User: The target is arsenate reductase: MDTIIIYHNPHCSKSRASLALLEENEVKPKIIYYLETPPEVAELKSLLQKLDMNIRDILRKSENEYEELGLDNDSLSDDILFDFVSKHPKLLQRPIVVRGDKAVIGRPPENVLSLLGD
The starting binder is a nanobody: EVQLVESGGGTVQPGGSLRLSCEVSGTISSINRMGWDRQAPGKQRELVATILSDGTKLYADSVKGRFAISRDKDKNTVYLEMNNLKPEDTAVYYCDVYVRGARTGRFTHSWGQGTQVTVSS

Predicted complex (target, then binder):
Amino acid sequence: MDTIIIYHNPHCSKSRASLALLEENEVKPKIIYYLETPPEVAELKSLLQKLDMNIRDILRKSENEYEELGLDNDSLSDDILFDFVSKHPKLLQRPIVVRGDKAVIGRPPENVLSLLGD
Amino acid sequence: EVQLVESGGGTVQPGGSLRLSCEVSGTISSINRMGWDRQAPGKQRELVATILSDGTKLYADSVKGRFAISRDKDKNTVYLEMNNLKPEDTAVYYCDVYVRGARTGRFTHSWGQGTQVTVSS
Repeated sequence: MDTIIIYHNPHCSKSRASLALLEENEVKPKIIYYLETPPEVAELKSLLQKLDMNIRDILRKSENEYEELGLDNDSLSDDILFDFVSKHPKLLQRPIVVRGDKAVIGRPPENVLSLLGD
Repeated sequence: EVQLVESGGGTVQPGGSLRLSCEVSGTISSINRMGWDRQAPGKQRELVATILSDGTKLYADSVKGRFAISRDKDKNTVYLEMNNLKPEDTAVYYCDVYVRGARTGRFTHSWGQGTQVTVSS
């Protein structure tokens, strides 16, 4: 059984809208408050594989920490970026919604519906 | 403005050790991270080690367990202890810092002239 998981920030409007769409479609997702329980590096790698994305695709470039820690520097390997995001979870784009081997970023929130309609 | 002075490079045989240091001076209100990049001939510059303002240390996988970064709280000096050196570690090593300027309040990246490390068999 594929439980739907949402990496959620309740202070983010798109994260709230994504959760609401799931609930409107009678889904009770497992909610991970990733700012309180940051994903470890292995979990981040699994998420990116399911998203079919690279680590830089999920960095929030508008976040102050992105500039302040100098993450726009191409001397930073992906392995280092995983460490930065795991230790600074505000850098993680949200929400991430997972079903089995697939994931989407709920931006726009309607992206989450693609996980429901096989 | 920020000035960085690197030292400690040189030539060693495989298995040898070197200690790099970098003293940071200038008009700084805060340092967000300090660290070391390296660039080998024909390769892209890569971060080797960095230390964040909260003391968190991050290393490139290629150097984990062999290199240790540290910071002197009083001198704005960062060190890189490099042990069990391999020919693959041959590169120019650059000290760098991400700082908030005291006058402007802006975050900037400053880096030094580099110091050569050569590991020859």
Where does it sit?

Reply: It covers helices and loops from target Glu67 to His88, where Leu69, Leu76, Ile80 and Phe84 offer hydrophobic surface among acidic residues. All three binder CDRs and some framework residues take part. Numbering is sequential along each chain, without an antibody scheme. Every structure and binding effect here is a computational call on a modelled interface, not a measurement.

User: Call the best design so far the template. Is changing binder leucine 52 to phenylalanine, leucine 58 to histidine, glycine 101 to leucine and phenylalanine 107 to valine expected to enhance or reduce affinity?

Reply: It is expected to reduce it. In the template, Leu52 rests against target Phe84 and His88, Leu58 against Asp83, Phe84 and Lys87, and Phe107 against Glu68, while Gly101 has no consistent partner. The variant cannot be placed reliably, and no single substitution can be blamed.

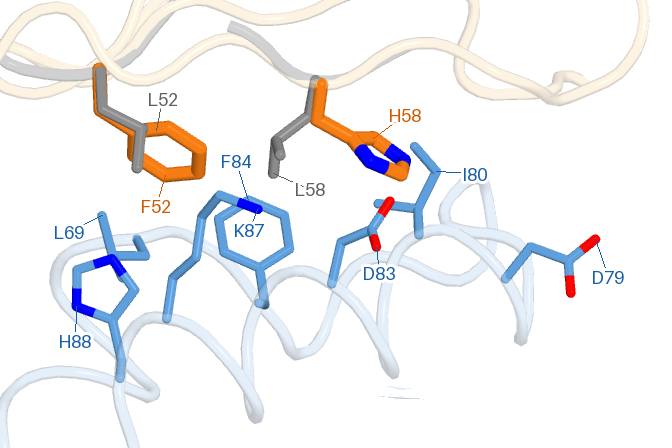
Leucine 58 to histidine and leucine 52 to phenylalanine are overlaid on the template pose near target Phe84 and His88, with old side chains gray, new ones orange and target residues blue. Throughout, dashed lines are the polar contacts of just the one model drawn; the discussion ignores those that don't recur across predictions.

User: Does changing asparagine 32 to aspartate, threonine 50 to valine, leucine 58 to threonine and phenylalanine 107 to aspartate hurt binding?

Reply: Yes, predicted binding suffers badly, leaving no dependable pose. Template Asn32 hydrogen-bonds to the backbone of target Glu68, which Phe107 also touches, so aspartates there may be repelled. Binder Thr50 only grazes target Phe84, but losing Leu58's packing could also contribute.

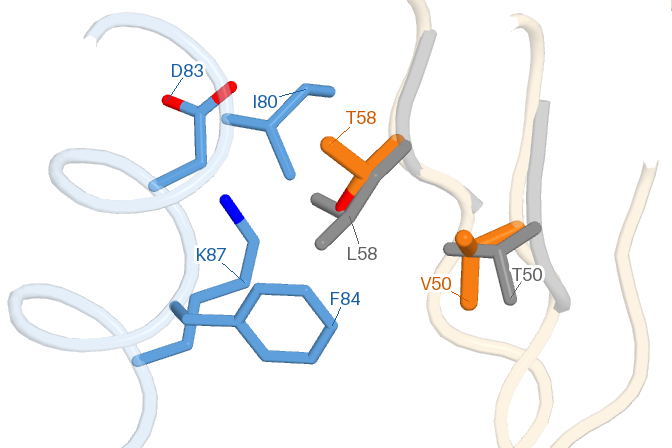
Leucine 58 to threonine and threonine 50 to valine are overlaid on the template pose near target Ile80 and Phe84.

User: Would leucine 58 to tyrosine alone make the binder better?

Reply: Probably not; it looks far worse, with no settled pose. Leucine fits against target Asp83, Phe84 and Lys87, where a large aromatic ring may lack room.

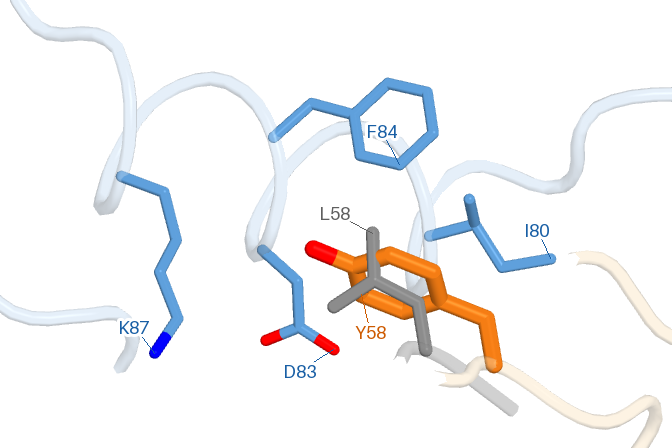
Leucine 58 to tyrosine is shown with target Asp83, Phe84 and Lys87.

User: What is the expected outcome of leucine 58 to isoleucine?

Reply: Likely improved, and this becomes the template. Isoleucine keeps target Asp83 and Phe84 and trades Lys87 for Ile80, suggesting that its branching suits the hydrophobic patch. Binder Thr50 now packs against Phe84, and binder Lys57 and Asp61 gain backbone hydrogen bonds to target Lys87 and Asp79, respectively.

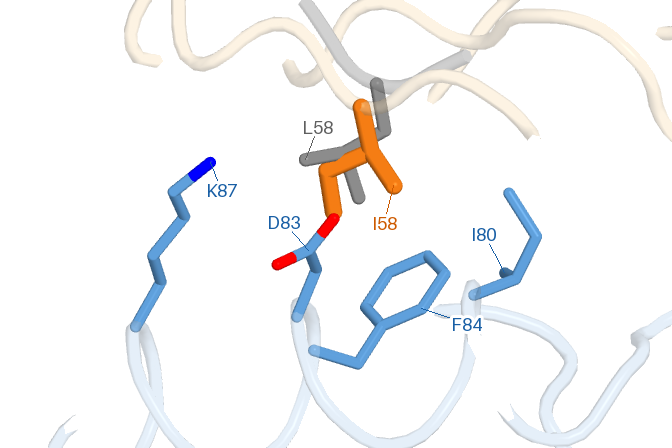
Leucine 58 to isoleucine is shown with target Ile80, Asp83 and Phe84.

User: Does binding rise after asparagine 32 to leucine?

Reply: No, it is predicted to fall sharply, and the pose becomes uncertain. Asparagine touches target Glu68 and hydrogen-bonds to its backbone. Leucine is similar in size but has no polar group, so the missing bond is a plausible cause.

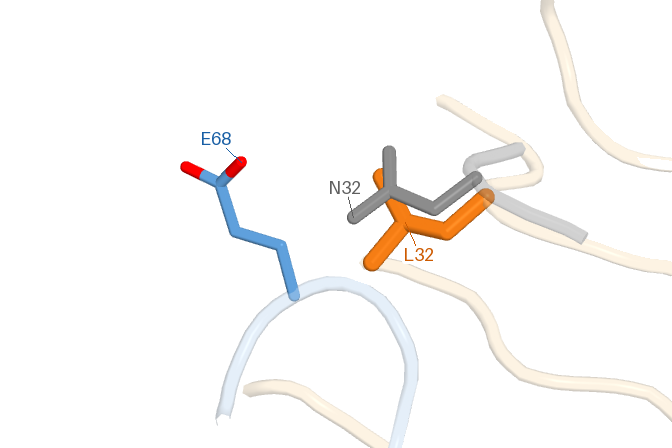
Asparagine 32 to leucine is shown with target Glu68.

User: Is leucine 52 to threonine favourable or unfavourable?

Reply: Neither; the prediction is neutral, so the template stays. Leucine contacts target Leu69, Phe84 and His88, whereas threonine keeps only Leu69, and binder Asp61 loses its backbone bond to target Asp79. Those lost contacts appear dispensable here.

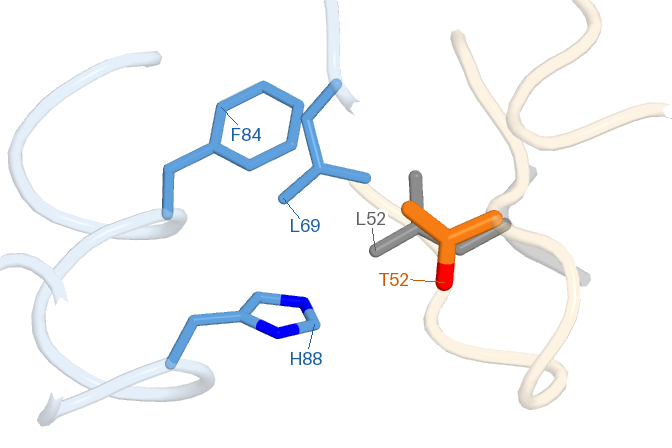
Leucine 52 to threonine is shown with target Leu69, Phe84 and His88.

User: Should aspartate 54 to glutamate, tyrosine 59 to arginine, glycine 101 to leucine and histidine 109 to asparagine together enhance or reduce affinity?

Reply: They are expected to enhance it, and all four enter the template. Asn109 hydrogen-bonds to target Asn73, which histidine only brushes. Binder position 54 still just grazes target His88, 59 grazes Ile80 and Asp83, and 101 has no stable contact.

Binder Tyr98 gains a bond to the target Glu67 backbone and packing with Glu68 and Leu69, while binder Asn32, Arg33 and Thr50 lose some packing. The new bonds may explain the gain, but no substitution can be credited alone.

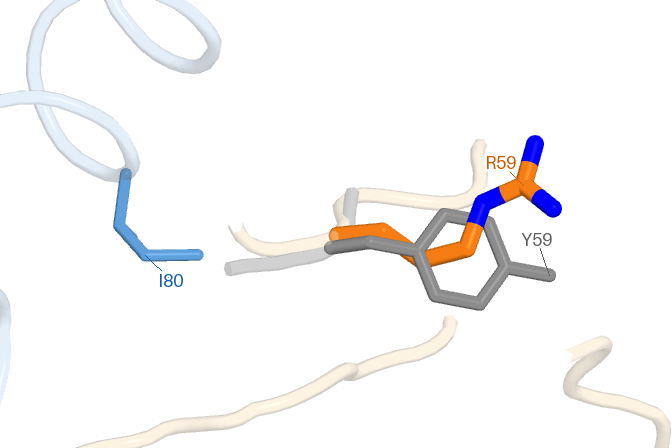
Tyrosine 59 to arginine is shown with target Ile80.

User: Does serine 29 to phenylalanine hurt binding?

Reply: No, computed binding is essentially unchanged. Neither residue at this CDR1 position engages the target consistently, so the ring presumably has nothing to cover. Serine stays.

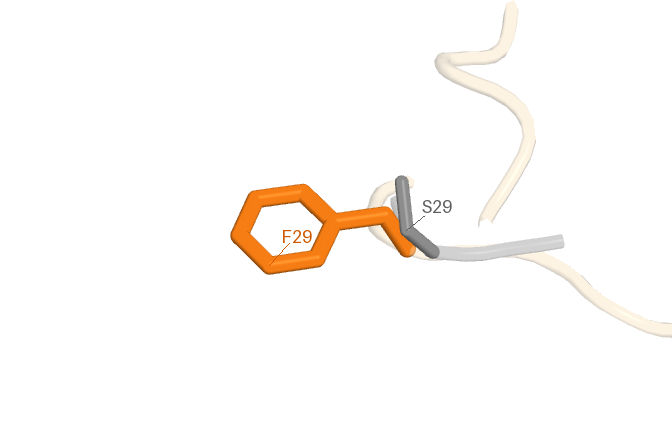
Serine 29 to phenylalanine is shown, with no target residue close enough to draw.

User: Would asparagine 32 to lysine, arginine 33 to valine, tyrosine 98 to glutamine and phenylalanine 107 to lysine improve the binder?

Reply: Probably not; the variant looks much worse and has no reliable placement. In the template, Asn32, Arg33 and Tyr98 hydrogen-bond to the target backbone from Glu67 to Gly70, while Tyr98 and Phe107 lie against that stretch. Replacing them together probably dismantles this side of the interface.

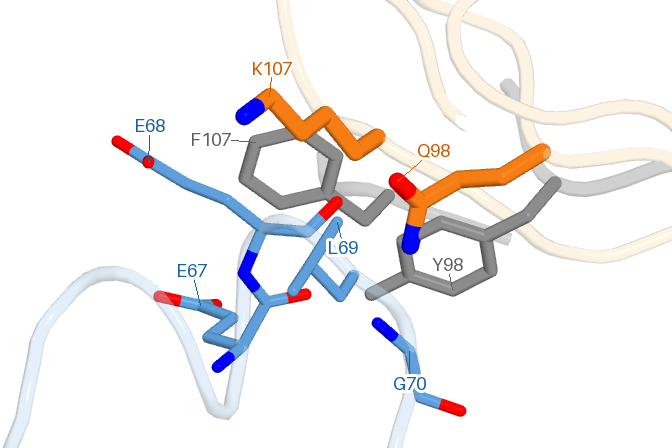
Tyrosine 98 to glutamine and phenylalanine 107 to lysine are overlaid on the template pose beside target Glu67 to Gly70.

User: How is arginine 33 to asparagine expected to compare with the template?

Reply: Likely severely impaired, with no clear pose. Arginine bonds to the backbone of target Leu69 and Gly70. Asparagine can also donate hydrogen bonds, but may be too short, and it lacks a positive charge to complement this acidic surface.

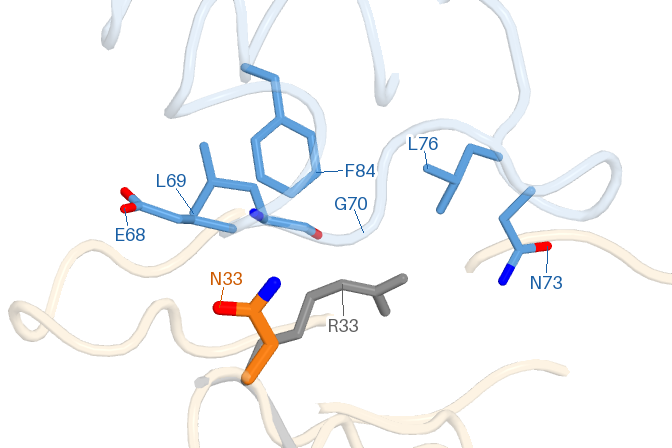
Arginine 33 to asparagine is overlaid on the template pose near target Leu69 and Gly70.

User: Does binding rise after arginine 59 to leucine?

Reply: Yes, modelled binding rises, and Leu59 joins the template. Both side chains merely skim target Ile80 and Asp83, so the contacts do not explain the gain.

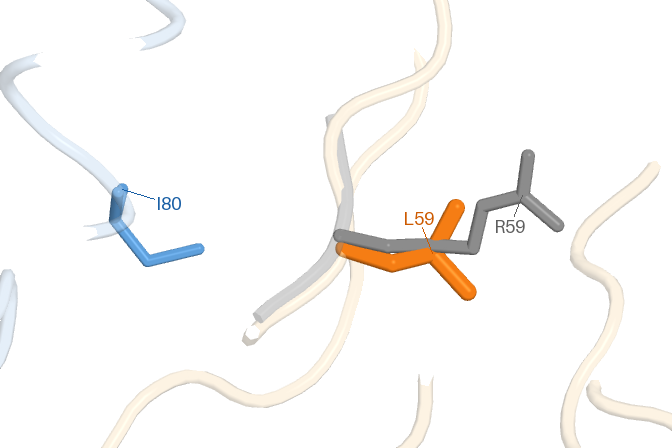
Arginine 59 to leucine is shown with target Ile80.

User: Is tyrosine 98 to lysine favourable or unfavourable?

Reply: Strongly unfavourable in the prediction, which finds no trustworthy pose. This CDR3 tyrosine lies across target Glu68, Leu69 and Gly70 and bonds to the Glu67 backbone. A positive charge apparently cannot replace the broad ring and its hydroxyl, even beside glutamates.

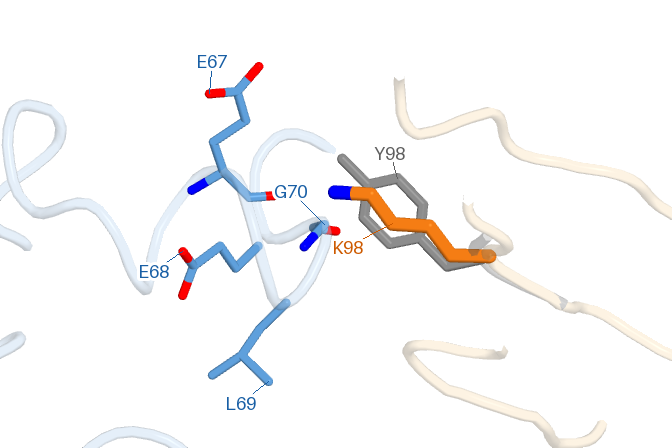
Tyrosine 98 to lysine is overlaid on the template pose beside target Glu67 to Gly70.

User: Is phenylalanine 107 to tyrosine expected to enhance or reduce affinity?

Reply: It is expected to do neither. Both rings rest on target Glu67 and Glu68, and the hydroxyl adds no evident interaction. The template keeps phenylalanine.

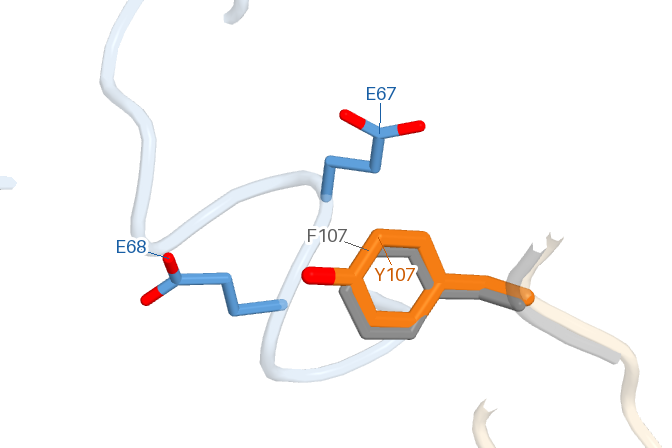
Phenylalanine 107 to tyrosine is shown with target Glu67 and Glu68.

User: Does changing leucine 52 to tyrosine, isoleucine 58 to serine, tyrosine 98 to leucine and asparagine 109 to proline hurt binding?

Reply: Yes, the predicted loss is large, and the placement is unresolved. Leucine and proline cannot supply side-chain hydrogen bonds to target Glu67 and Asn73. Serine offers less surface to target Ile80 and Phe84, while tyrosine adds bulk near His88. Their separate effects are unknown.

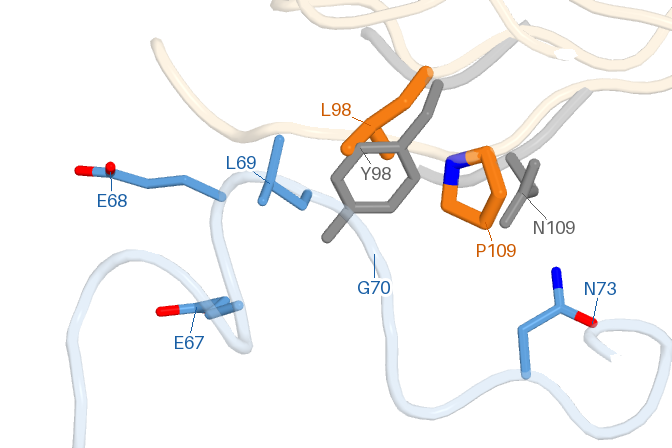
Tyrosine 98 to leucine and asparagine 109 to proline are overlaid on the template pose near target Glu67 and Asn73.

User: Would isoleucine 58 to aspartate make the binder better?

Reply: Probably not; it looks far worse, and the pose shifts. Aspartate keeps target Ile80 and bonds to Ser77, but leaves Asp83 and Phe84. Binder Leu47 swaps its backbone bond with target Ser75 for packing and loses Ile80, and binder Leu52 loses Leu69, although binder Thr56 gains a bond to Lys87. A carboxylate probably suits neither the hydrophobic patch nor nearby target Asp83.

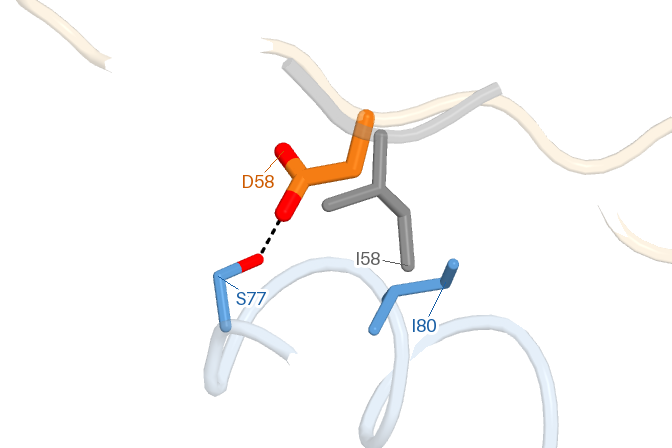
Isoleucine 58 to aspartate is shown near target Ser77 and Ile80, with the template overlaid on the new pose.

User: What is the expected outcome of arginine 33 to phenylalanine?

Reply: Likely greatly impaired, without a convincing pose. The ring cannot reproduce arginine's hydrogen bonds to target Leu69 and Gly70. Together with the asparagine variant, this suggests that neither bulk nor polarity alone is enough.

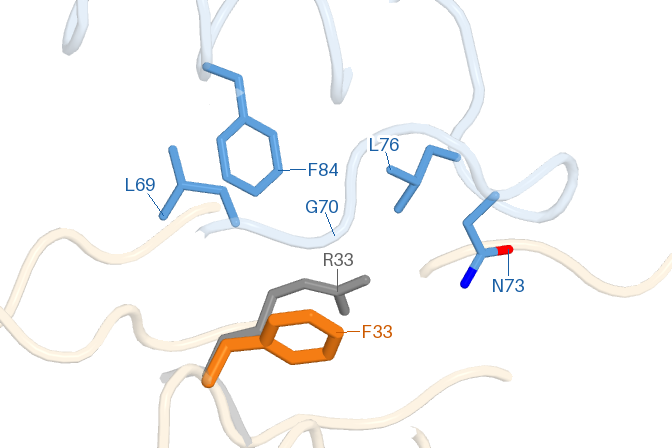
Arginine 33 to phenylalanine is overlaid on the template pose near target Leu69, Gly70 and Phe84.

User: Does binding rise after lysine 57 to leucine?

Reply: No, it is computed to fall. Both residues bond through their backbone to target Lys87, so the contacts leave this unexplained. Losing a positive charge near an acidic site is one possibility.

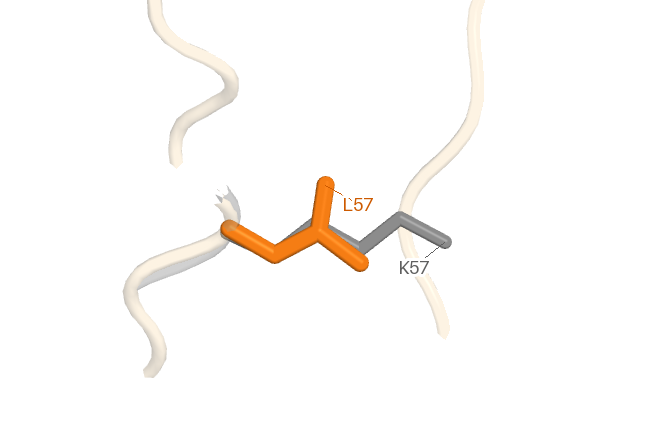
Lysine 57 to leucine is shown, with no target residue close enough to draw.

User: Is leucine 52 to glutamate favourable or unfavourable?

Reply: Neither; it is predicted to be neutral, and leucine stays. Glutamate loses target Phe84, keeps Leu69 and His88, and adds a hydrogen bond to His88, while binder Ile58 picks up target Lys87. The gains may offset the loss.

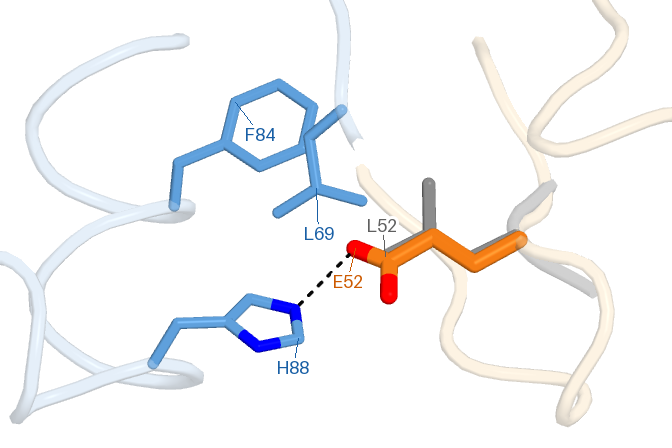
Leucine 52 to glutamate is shown with target Leu69, Phe84 and His88.

User: Which design is best overall?

Reply: The current template: EVQLVESGGGTVQPGGSLRLSCEVSGTISSINRMGWDRQAPGKQRELVATILSEGTKILADSVKGRFAISRDKDKNTVYLEMNNLKPEDTAVYYCDVYVRLARTGRFTNSWGQGTQVTVSS

It carries aspartate 54 to glutamate, leucine 58 to isoleucine, tyrosine 59 to leucine, glycine 101 to leucine and histidine 109 to asparagine. It is predicted to bind far better than the start, with a confidently modelled interface.

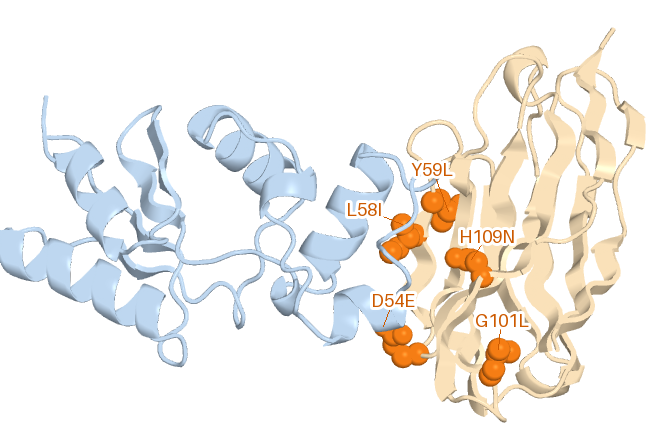
The whole final complex shows the target in pale blue and the binder in pale orange, with side chains that differ from the start as orange spheres.

User: What does this target want from a binder?

Reply: Along target Glu67 to Gly70, the predictions favour hydrogen bonds to the backbone from binder Asn32, Arg33 and Tyr98, with either phenylalanine or tyrosine packing at 107. Binder Asn109 adds a bond to target Asn73, though its own benefit is unisolated.

At target Ile80 and Phe84, they favour a branched aliphatic residue at binder 58, isoleucine over leucine. Nearby on the binder, leucine is preferred to arginine at 59 and lysine to leucine at 57, while 52 tolerates threonine or glutamate. The modelled framework also participates, with Leu47 bonding backbone to backbone with target Ser75 and Lys64 forming a salt bridge with target Asp83.

The predictions argue against tyrosine or aspartate at binder 58, leucine at 32, asparagine or phenylalanine at 33, and trading the ring at 98 for lysine simply because the target is acidic.